# Reshaping a minibinder against a GNAT acetyltransferase

Let's begin with the surface our binder covers. It runs from a helix near the target's N-terminus, across several strands and an acidic turn, to a patch rich in phenylalanines. The target is a GNAT family N-acetyltransferase from Enterobacterales, and its partner is an 89-residue minibinder. Every structure and binding effect here is computed rather than measured.

Here is the target: MPELVDPTDSLISFQYAFSNGLIKPSPCIVHPNMKVLLDDAEGTPRFTYAFFEGENVKGVAIYVPAEFVEGKPCFGVGYAVADEYKAQGIGTQLLIASIEEMQYGFRNSFNEFYVEAIVGVGNQASNKLAAKVLSDTPEPGTDSYSGKPINQYMKLFKTTK

And here is the starting binder: RRRRRDEERRRRRERFFREDEDEDDIERRGESILDFMLQYSGADPEFKKEQKEKFKKLVKEAKESGADPEGLNIFLQGYLQELFPLLYQ

The predicted pose of the binder on its target:
């Protein structure tokens, strides 16, 4: 598994890069009101889905390939919603819409894939969201890098046909 | 200081912009992204080969047109972003 990304810092960086013309995300296919950026995180491929209101980024869902699980692809996700857009369902919309984009986008590559969220135990909002969209039975653990307690949420999705 | 500690490297991995990349760094990064897209696309080997050759040709043409590193990055990002949806046909 690539290193866990801090979603709040990623959101701030995404907003800065977008505002300064350093990145140019493209409209998504299934949800054209959402945009996706394909780039890398220190050589590791990354795709980031985002909702916008004018020049403001409402939130991001960031996917990075992880180790295969039971012979199937697995993508780790980090997500953050800007303070002014919290408690409006934006996080839920981001995760659902981005997963639908992946289900469509990978339809000719594989039949199924996992989405994994590794969330710090103390992050109540993120845990509630992952429980709602992924799995209400997370596996408790410890982040091997930081030593902090975490919950691992994982769900298998089928690509569209 | 070991100056650029592991924490600084992790924070750079959270960023969506780069500083002080030269043209070779940008080409190498673009090549890595292209390889990932092709690997996960299910495209046949001949198409993959054609895209890799096209990428190298585009980099060469941009350099010969006098593109600086920032211009090269924007140009290559545009190519990769347009290619991304085509691989899911």
């Amino acid at each position: 598994m690539p290193e866990l990304v801090d979603p709040t810092d990623s959101l701030i960086s995404f907003q800065y890069a977008f505002s300064n013309g350093l990145i140019k995300p493209s409209p998504c296919i299934v949800h054209p009101n959402m945009k996706v950026l394909l780039d890398d995180a220190e050589g590791t491929p990354r795709f980031t889905y985002a909702f916008f209101e004018g020049e403001n980024v409402k939130g991001v869902a960031i996917y990075v390939p992880a180790e295969f699980v039971e012979g199937k692809p697995c993508f780790g996700v980090g997500y953050a919603v800007a303070d002014e857009y919290k408690a409006q369902g934006i996080g839920t919309q981001l995760l659902i819409a981005s997963i639908e984009e992946m289900q469509y986008g990978f339809r000719n590559s594989f039949n199924e894939f996992y989405v994994e969220a590794i969330v710090g135990v103390g992050n109540q909002a993120s845990n509630k969201l992952a429980a709602k969209v992924l799995s209400d039975t997370p596996e408790p653990g410890t982040d091997s890098y930081s030593g902090k307690p975490i919950n691992q949420y994982m769900k298998l999705f089928k690509t569209t046909k | 200081r070991r100056r650029r500690r592991d924490e600084e490297r992790r924070r750079r991995r959270e960023r969506f912009f780069r500083e002080d990349e030269d043209e070779d760094d940008i080409e190498r990064r673009g090549e890595s992204i292209l390889d990932f897209m092709l690997q996960y696309s299910g495209a046949d080997p001949e198409f993959k080969k054609e895209q890799k050759e096209k990428f190298k040709k585009l980099v060469k043409e941009a350099k010969e047109s006098g593109a600086d590193p920032e211009g090269l990055n924007i140009f290559l990002q545009g190519y990769l972003q347009e290619l991304f949806p085509l691989l899911y046909q």

Each round makes substitutions in the baseline, the best binder so far, and is judged against it.

## Round 1: E14S+F16Y

The E14S+F16Y variant gains predicted affinity and becomes the baseline. On the binder's first helix, E14 sits close to the target's D9, acid beside acid. Serine removes that charge and rests against target D9 and S10.

In the following loop, the binder's F16 nestles among target S10, S13, F14, L37, R46 and T48. Tyrosine keeps those neighbours and adds a hydrogen bond to T48. Either substitution could be helping.

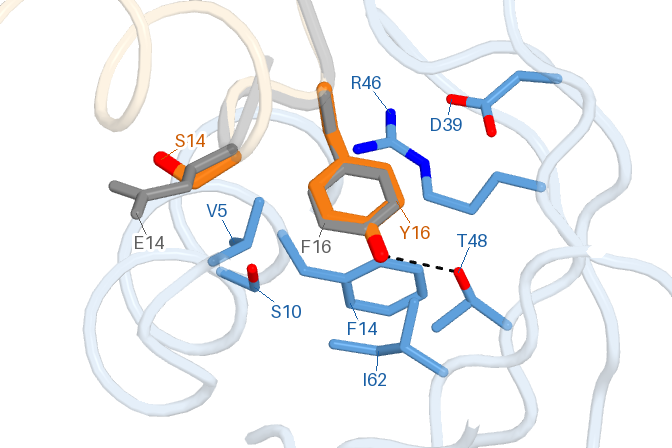
F16Y+E14S, with old side chains in gray, new ones in orange, and target residues including S10, F14 and T48 in blue. The close-ups each come from a single predicted structure, whose polar contacts are dashed; some don't hold up in repeat predictions, and the text doesn't count them.

## Round 2: S14Q+I74E+Y88F

For S14Q+I74E+Y88F, predicted affinity stays about level, so the baseline stands. The longer glutamine reaches the backbone of target D6, and the new phenylalanine in the binder's tail meets target F106. Binder position 74 makes no lasting contact either way. Extra contacts need not add up to a gain.

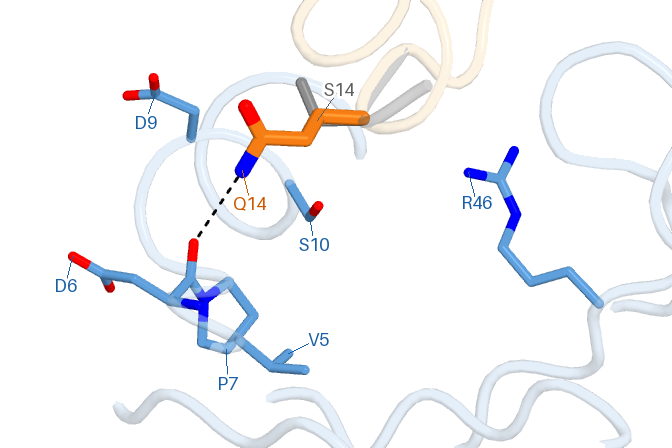
S14Q beside target D6, D9 and S10.

## Round 3: R29S+Q77E

With R29S+Q77E introduced, modelled affinity holds steady, and neither is kept. On binder helix 2, R29 trades its salt bridge with target D40 for a serine hydrogen bond. The binder's R18 also loses its bridge to D40, while Q77 has little contact to give up. These charge pairs may be dispensable.

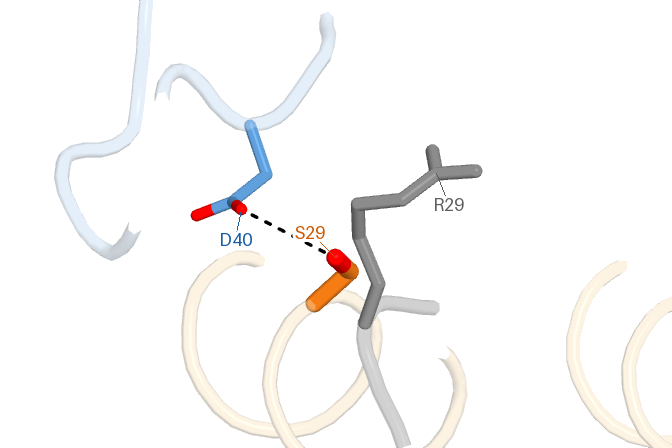
R29S beside target D40.

## Round 4: F17Y+L87W

The prediction for F17Y+L87W is essentially unaltered binding, and the baseline stays. Either ring at binder position 17 lies against the target's Y16 and L22, with no new partner for the hydroxyl. The tryptophan on helix 4 reaches target F47 and F106, yet the pair brings no net benefit.

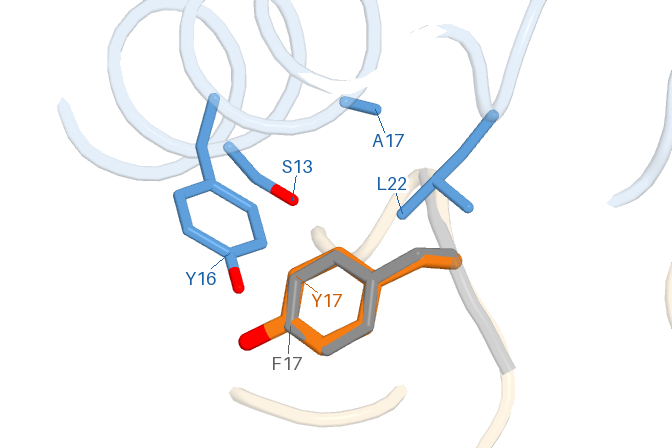
F17Y near the target's Y16 and L22.

## Round 5: D25E+I33V+Y88F

It would seem that D25E+I33V+Y88F leaves predicted affinity higher, and all three carry forward. Binder position 25 stays off the interface. The smaller valine on helix 2 keeps target L38 and exchanges D39 for D40. In the tail, tyrosine only grazes the target, whereas the more hydrophobic phenylalanine settles on its G105 and F106.

It is tempting to credit that ring, but remember that Y88F also appears in round 2, with different companions and no gain.

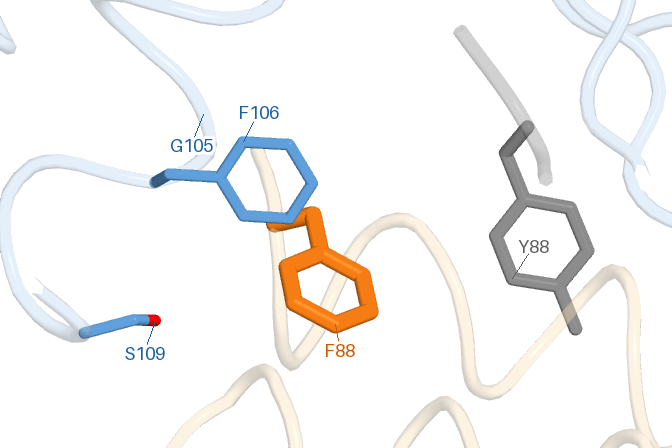
Y88F near target G105 and F106, with the old binder laid onto the new pose.

## Round 6: R13V+Y16I+V33N

The R13V+Y16I+V33N variant loses a great deal of predicted affinity and is dropped. Isoleucine at binder position 16 still touches target S13 and F14 but gives up S10, L37, D39, R46 and T48. A short, branched side chain probably cannot span this pocket.

The valine preserves the backbone bond to target R46, while the asparagine puts a polar amide against target L38, which may add to the cost.

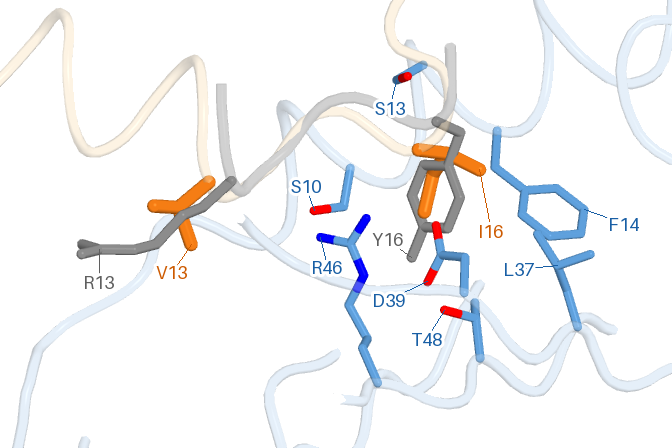
Y16I+R13V, with target S13, F14, R46 and T48.

## Round 7: Y16F+F36A+S41N

For Y16F+F36A+S41N, computed affinity falls, so we keep the baseline. Phenylalanine fills the pocket but cannot hydrogen-bond to target T48. On helix 2, cutting F36 to alanine leaves target P65 and F75 behind, retaining only P45. Binder positions 40 and 41 also lose their backbone bonds to target S109. Any of these losses could contribute.

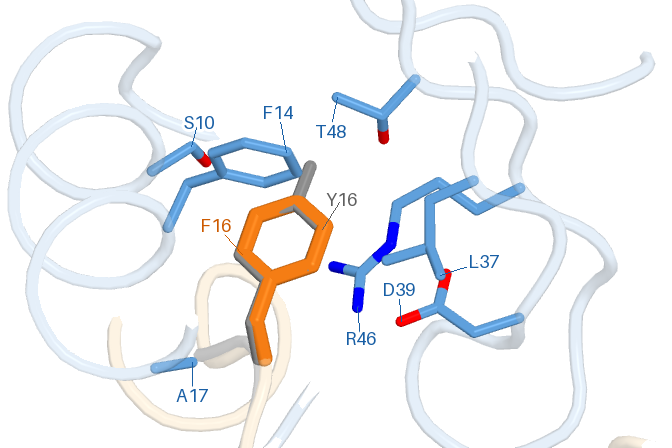
Y16F among target F14, L37 and T48.

## Round 8: Y16D+R29E

With Y16D+R29E introduced, predicted affinity drops sharply, and the variant is discarded. It cannot be placed reliably on the target, so we can reason only from the old contacts. Aspartate would replace a large ring with a small acid near target D39, and glutamate would face target D40. Lost packing and repulsion are plausible causes.

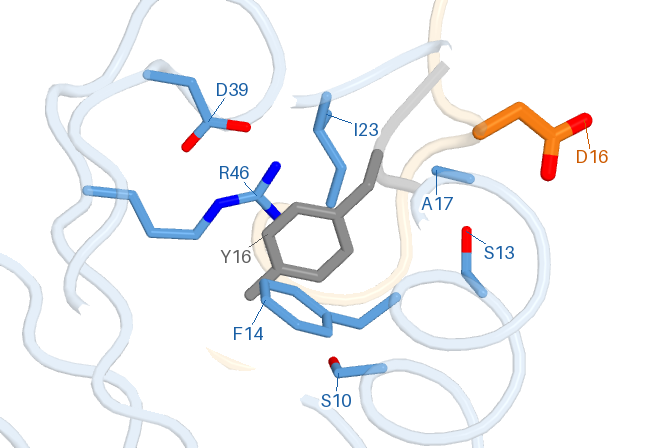
Y16D near target F14, D39 and R46, with the variant laid onto the baseline's pose.

## Round 9: R29F+F36L+S41H

The prediction for R29F+F36L+S41H is severely impaired binding, and none is kept. The new phenylalanine lies along the target's acidic turn, unable to form a salt bridge with D40. Leucine holds target P45 and P65 but misses F75, and the histidine leaves only a glancing contact with target S109. As in round 7, binder positions 36 and 41 change together, so we cannot separate them.

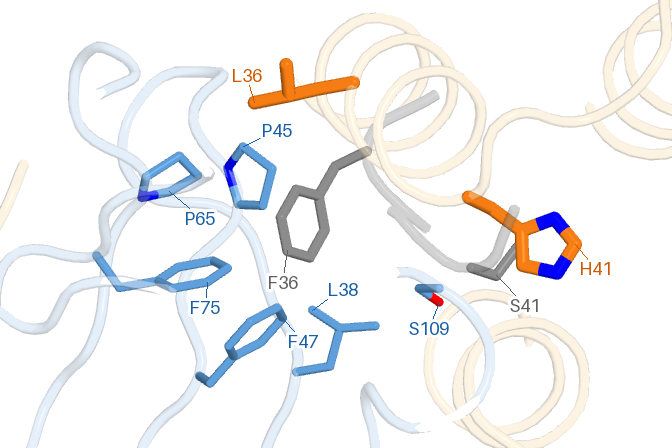
F36L+S41H, with target P45, P65, F75 and S109.

## Round 10: Y16D+F88W

It appears that Y16D+F88W leaves modelled affinity far lower, and the baseline stands. Tryptophan maintains the tail's contacts with target G105 and F106. Aspartate, however, is out of the pocket, just brushing target E42, and the binder shifts. The missing tyrosine is the likelier cause, since burying a charge in its place would be costly.

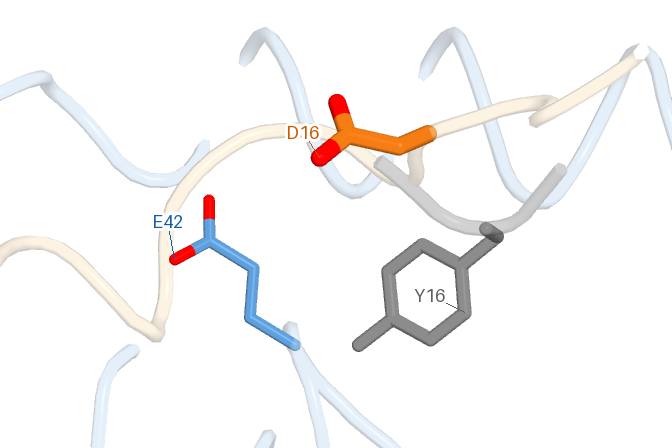
Y16D and target E42, with the old binder laid onto the new pose.

## Round 11: D6E+F17Y+F84M

The D6E+F17Y+F84M variant roughly keeps its predicted affinity and is not adopted. The longer acid on helix 1 reaches target Y145, and tyrosine again matches phenylalanine's contacts. On helix 4, methionine takes over the contacts with target V36 and L38, suggesting that a flexible hydrophobic chain can serve there.

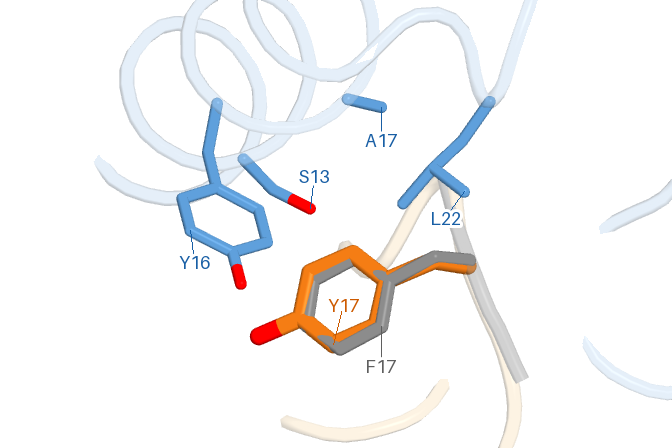
F17Y alongside the target's Y16, A17 and L22.

## Round 12: R10L+R29D

For R10L+R29D, expected affinity stays about level, leaving the baseline in place. Binder position 10 only skims the target before and after. Aspartate turns the salt bridge with target D40 into a meeting of like charges, while touching E42 and G43. That tolerance suggests Y16D is the main problem in round 8.

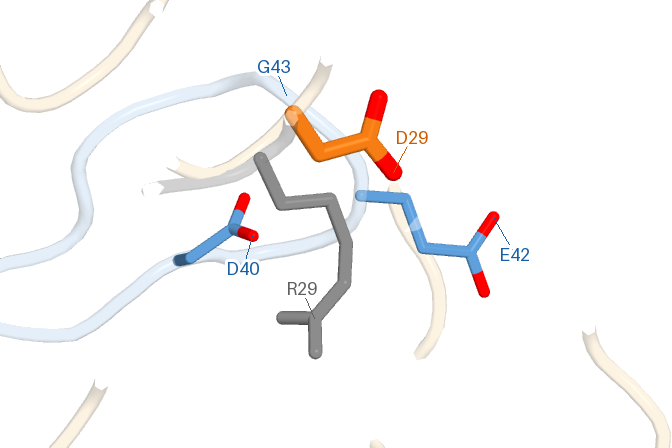
R29D beside target D40, E42 and G43.

## Round 13: R13N+S41K

With R13N+S41K introduced, computed affinity holds steady, and neither carries forward. The binder shifts, and position 13 leaves target A41, E42 and R46 to hydrogen-bond with S10 and the backbone of D6. The lysine bonds to the backbone of target G105, replacing the link to S109. New contacts may be offsetting lost ones.

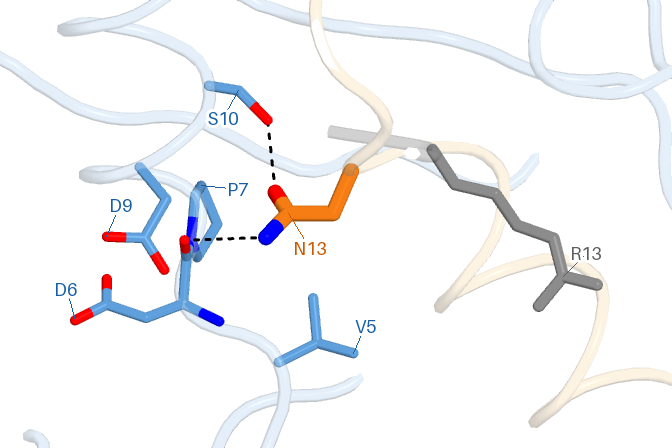
R13N near target V5, D6 and S10, with the old binder laid onto the new pose.

## Round 14: Y16S+M37Y+Y40M

The prediction for Y16S+M37Y+Y40M is weaker binding, so we set it aside. Serine scarcely reaches the pocket, and the binder moves. On helix 2, methionine keeps target F110 but loses F68 and F75. The new tyrosine at binder position 37 adds contacts with target P45, R46 and F47, apparently too little to make up for two lost rings.

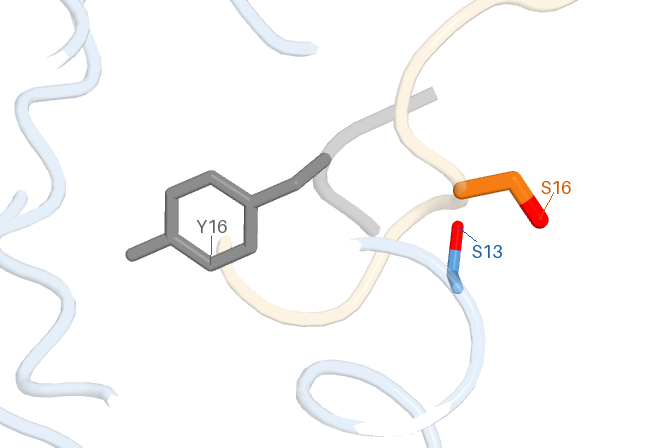
Y16S and target S13, with the old binder laid onto the new pose.

## Round 15: F17Y+G42L+Q81G

It would seem that F17Y+G42L+Q81G leaves predicted affinity lower, and the baseline remains. Glycine removes the hydrogen bonds from binder Q81 to target S26 and the L38 backbone, and may loosen helix 4. Leucine gains target N108 but could strain a binder loop suited to glycine. F17Y, present in two level rounds, is the least likely culprit.

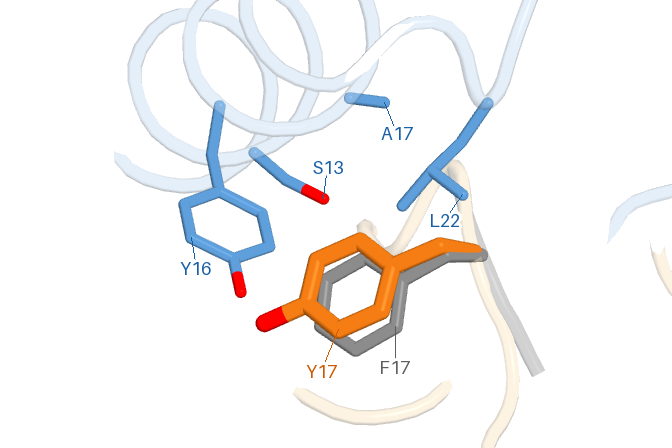
F17Y with the target's S13, Y16, A17 and L22.

## Round 16: R5P+R29G+F84M

The R5P+R29G+F84M variant gains predicted affinity and becomes the baseline. Binder position 5 has no stable target contact, glycine gives up the bridge to target D40, and methionine only brushes target V36 and L38. Elsewhere, binder R18 pairs with target D39 and binder I74 meets target L22, while binder S41 loses its bond to S109. These contacts do not clearly explain the gain.

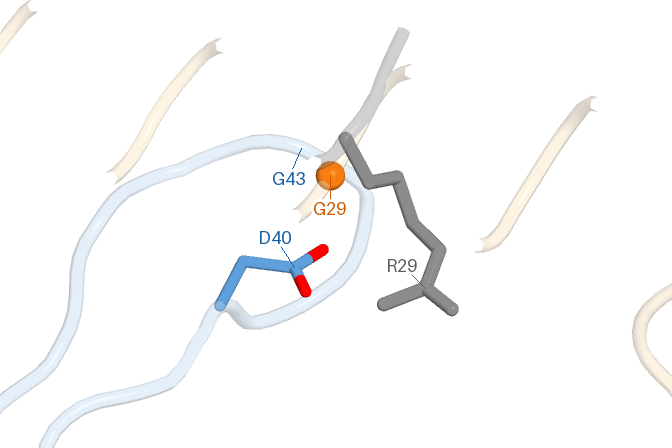
R29G beside target D40 and G43.

## What this target wants

The best design comes from round 16. It carries R5P+E14S+F16Y+D25E+R29G+I33V+F84M+Y88F and is predicted to bind far better than the start, with a confidently modelled interface.

Its sequence is: RRRRPDEERRRRRSRYFREDEDEDEIERGGESVLDFMLQYSGADPEFKKEQKEKFKKLVKEAKESGADPEGLNIFLQGYLQELMPLLFQ

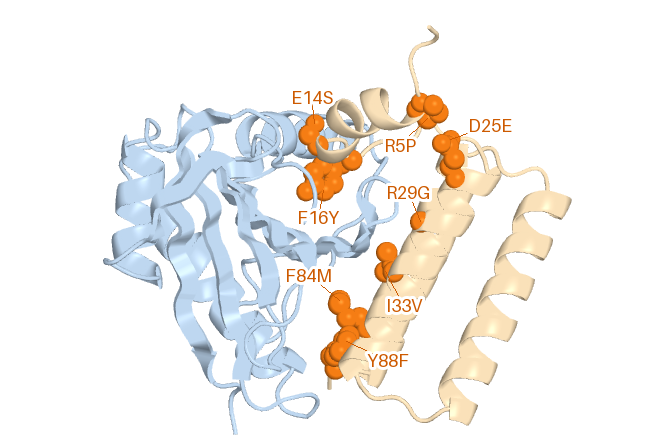
The final complex, with the target in pale blue, the binder in pale orange, and side chains that differ from the start as orange spheres.

So what do we take home? Above all, the predictions favor an aromatic ring at binder position 16, with tyrosine also bonding to target T48. They favor rings at binder positions 36 and 40, covering target P45, P65, F75 and F110, and glutamine at 81 for its hydrogen bonds. A neutral serine at 14, a compact valine at 33 and phenylalanine at 88 accompany the gains, though no substitution is tested alone.

The predictions argue against small, branched or acidic residues at binder position 16, against shrinking F36, and against stripping away Q81. They appear much less dependent on a salt bridge from position 29, so preserve the aromatic packing before adding charge pairs.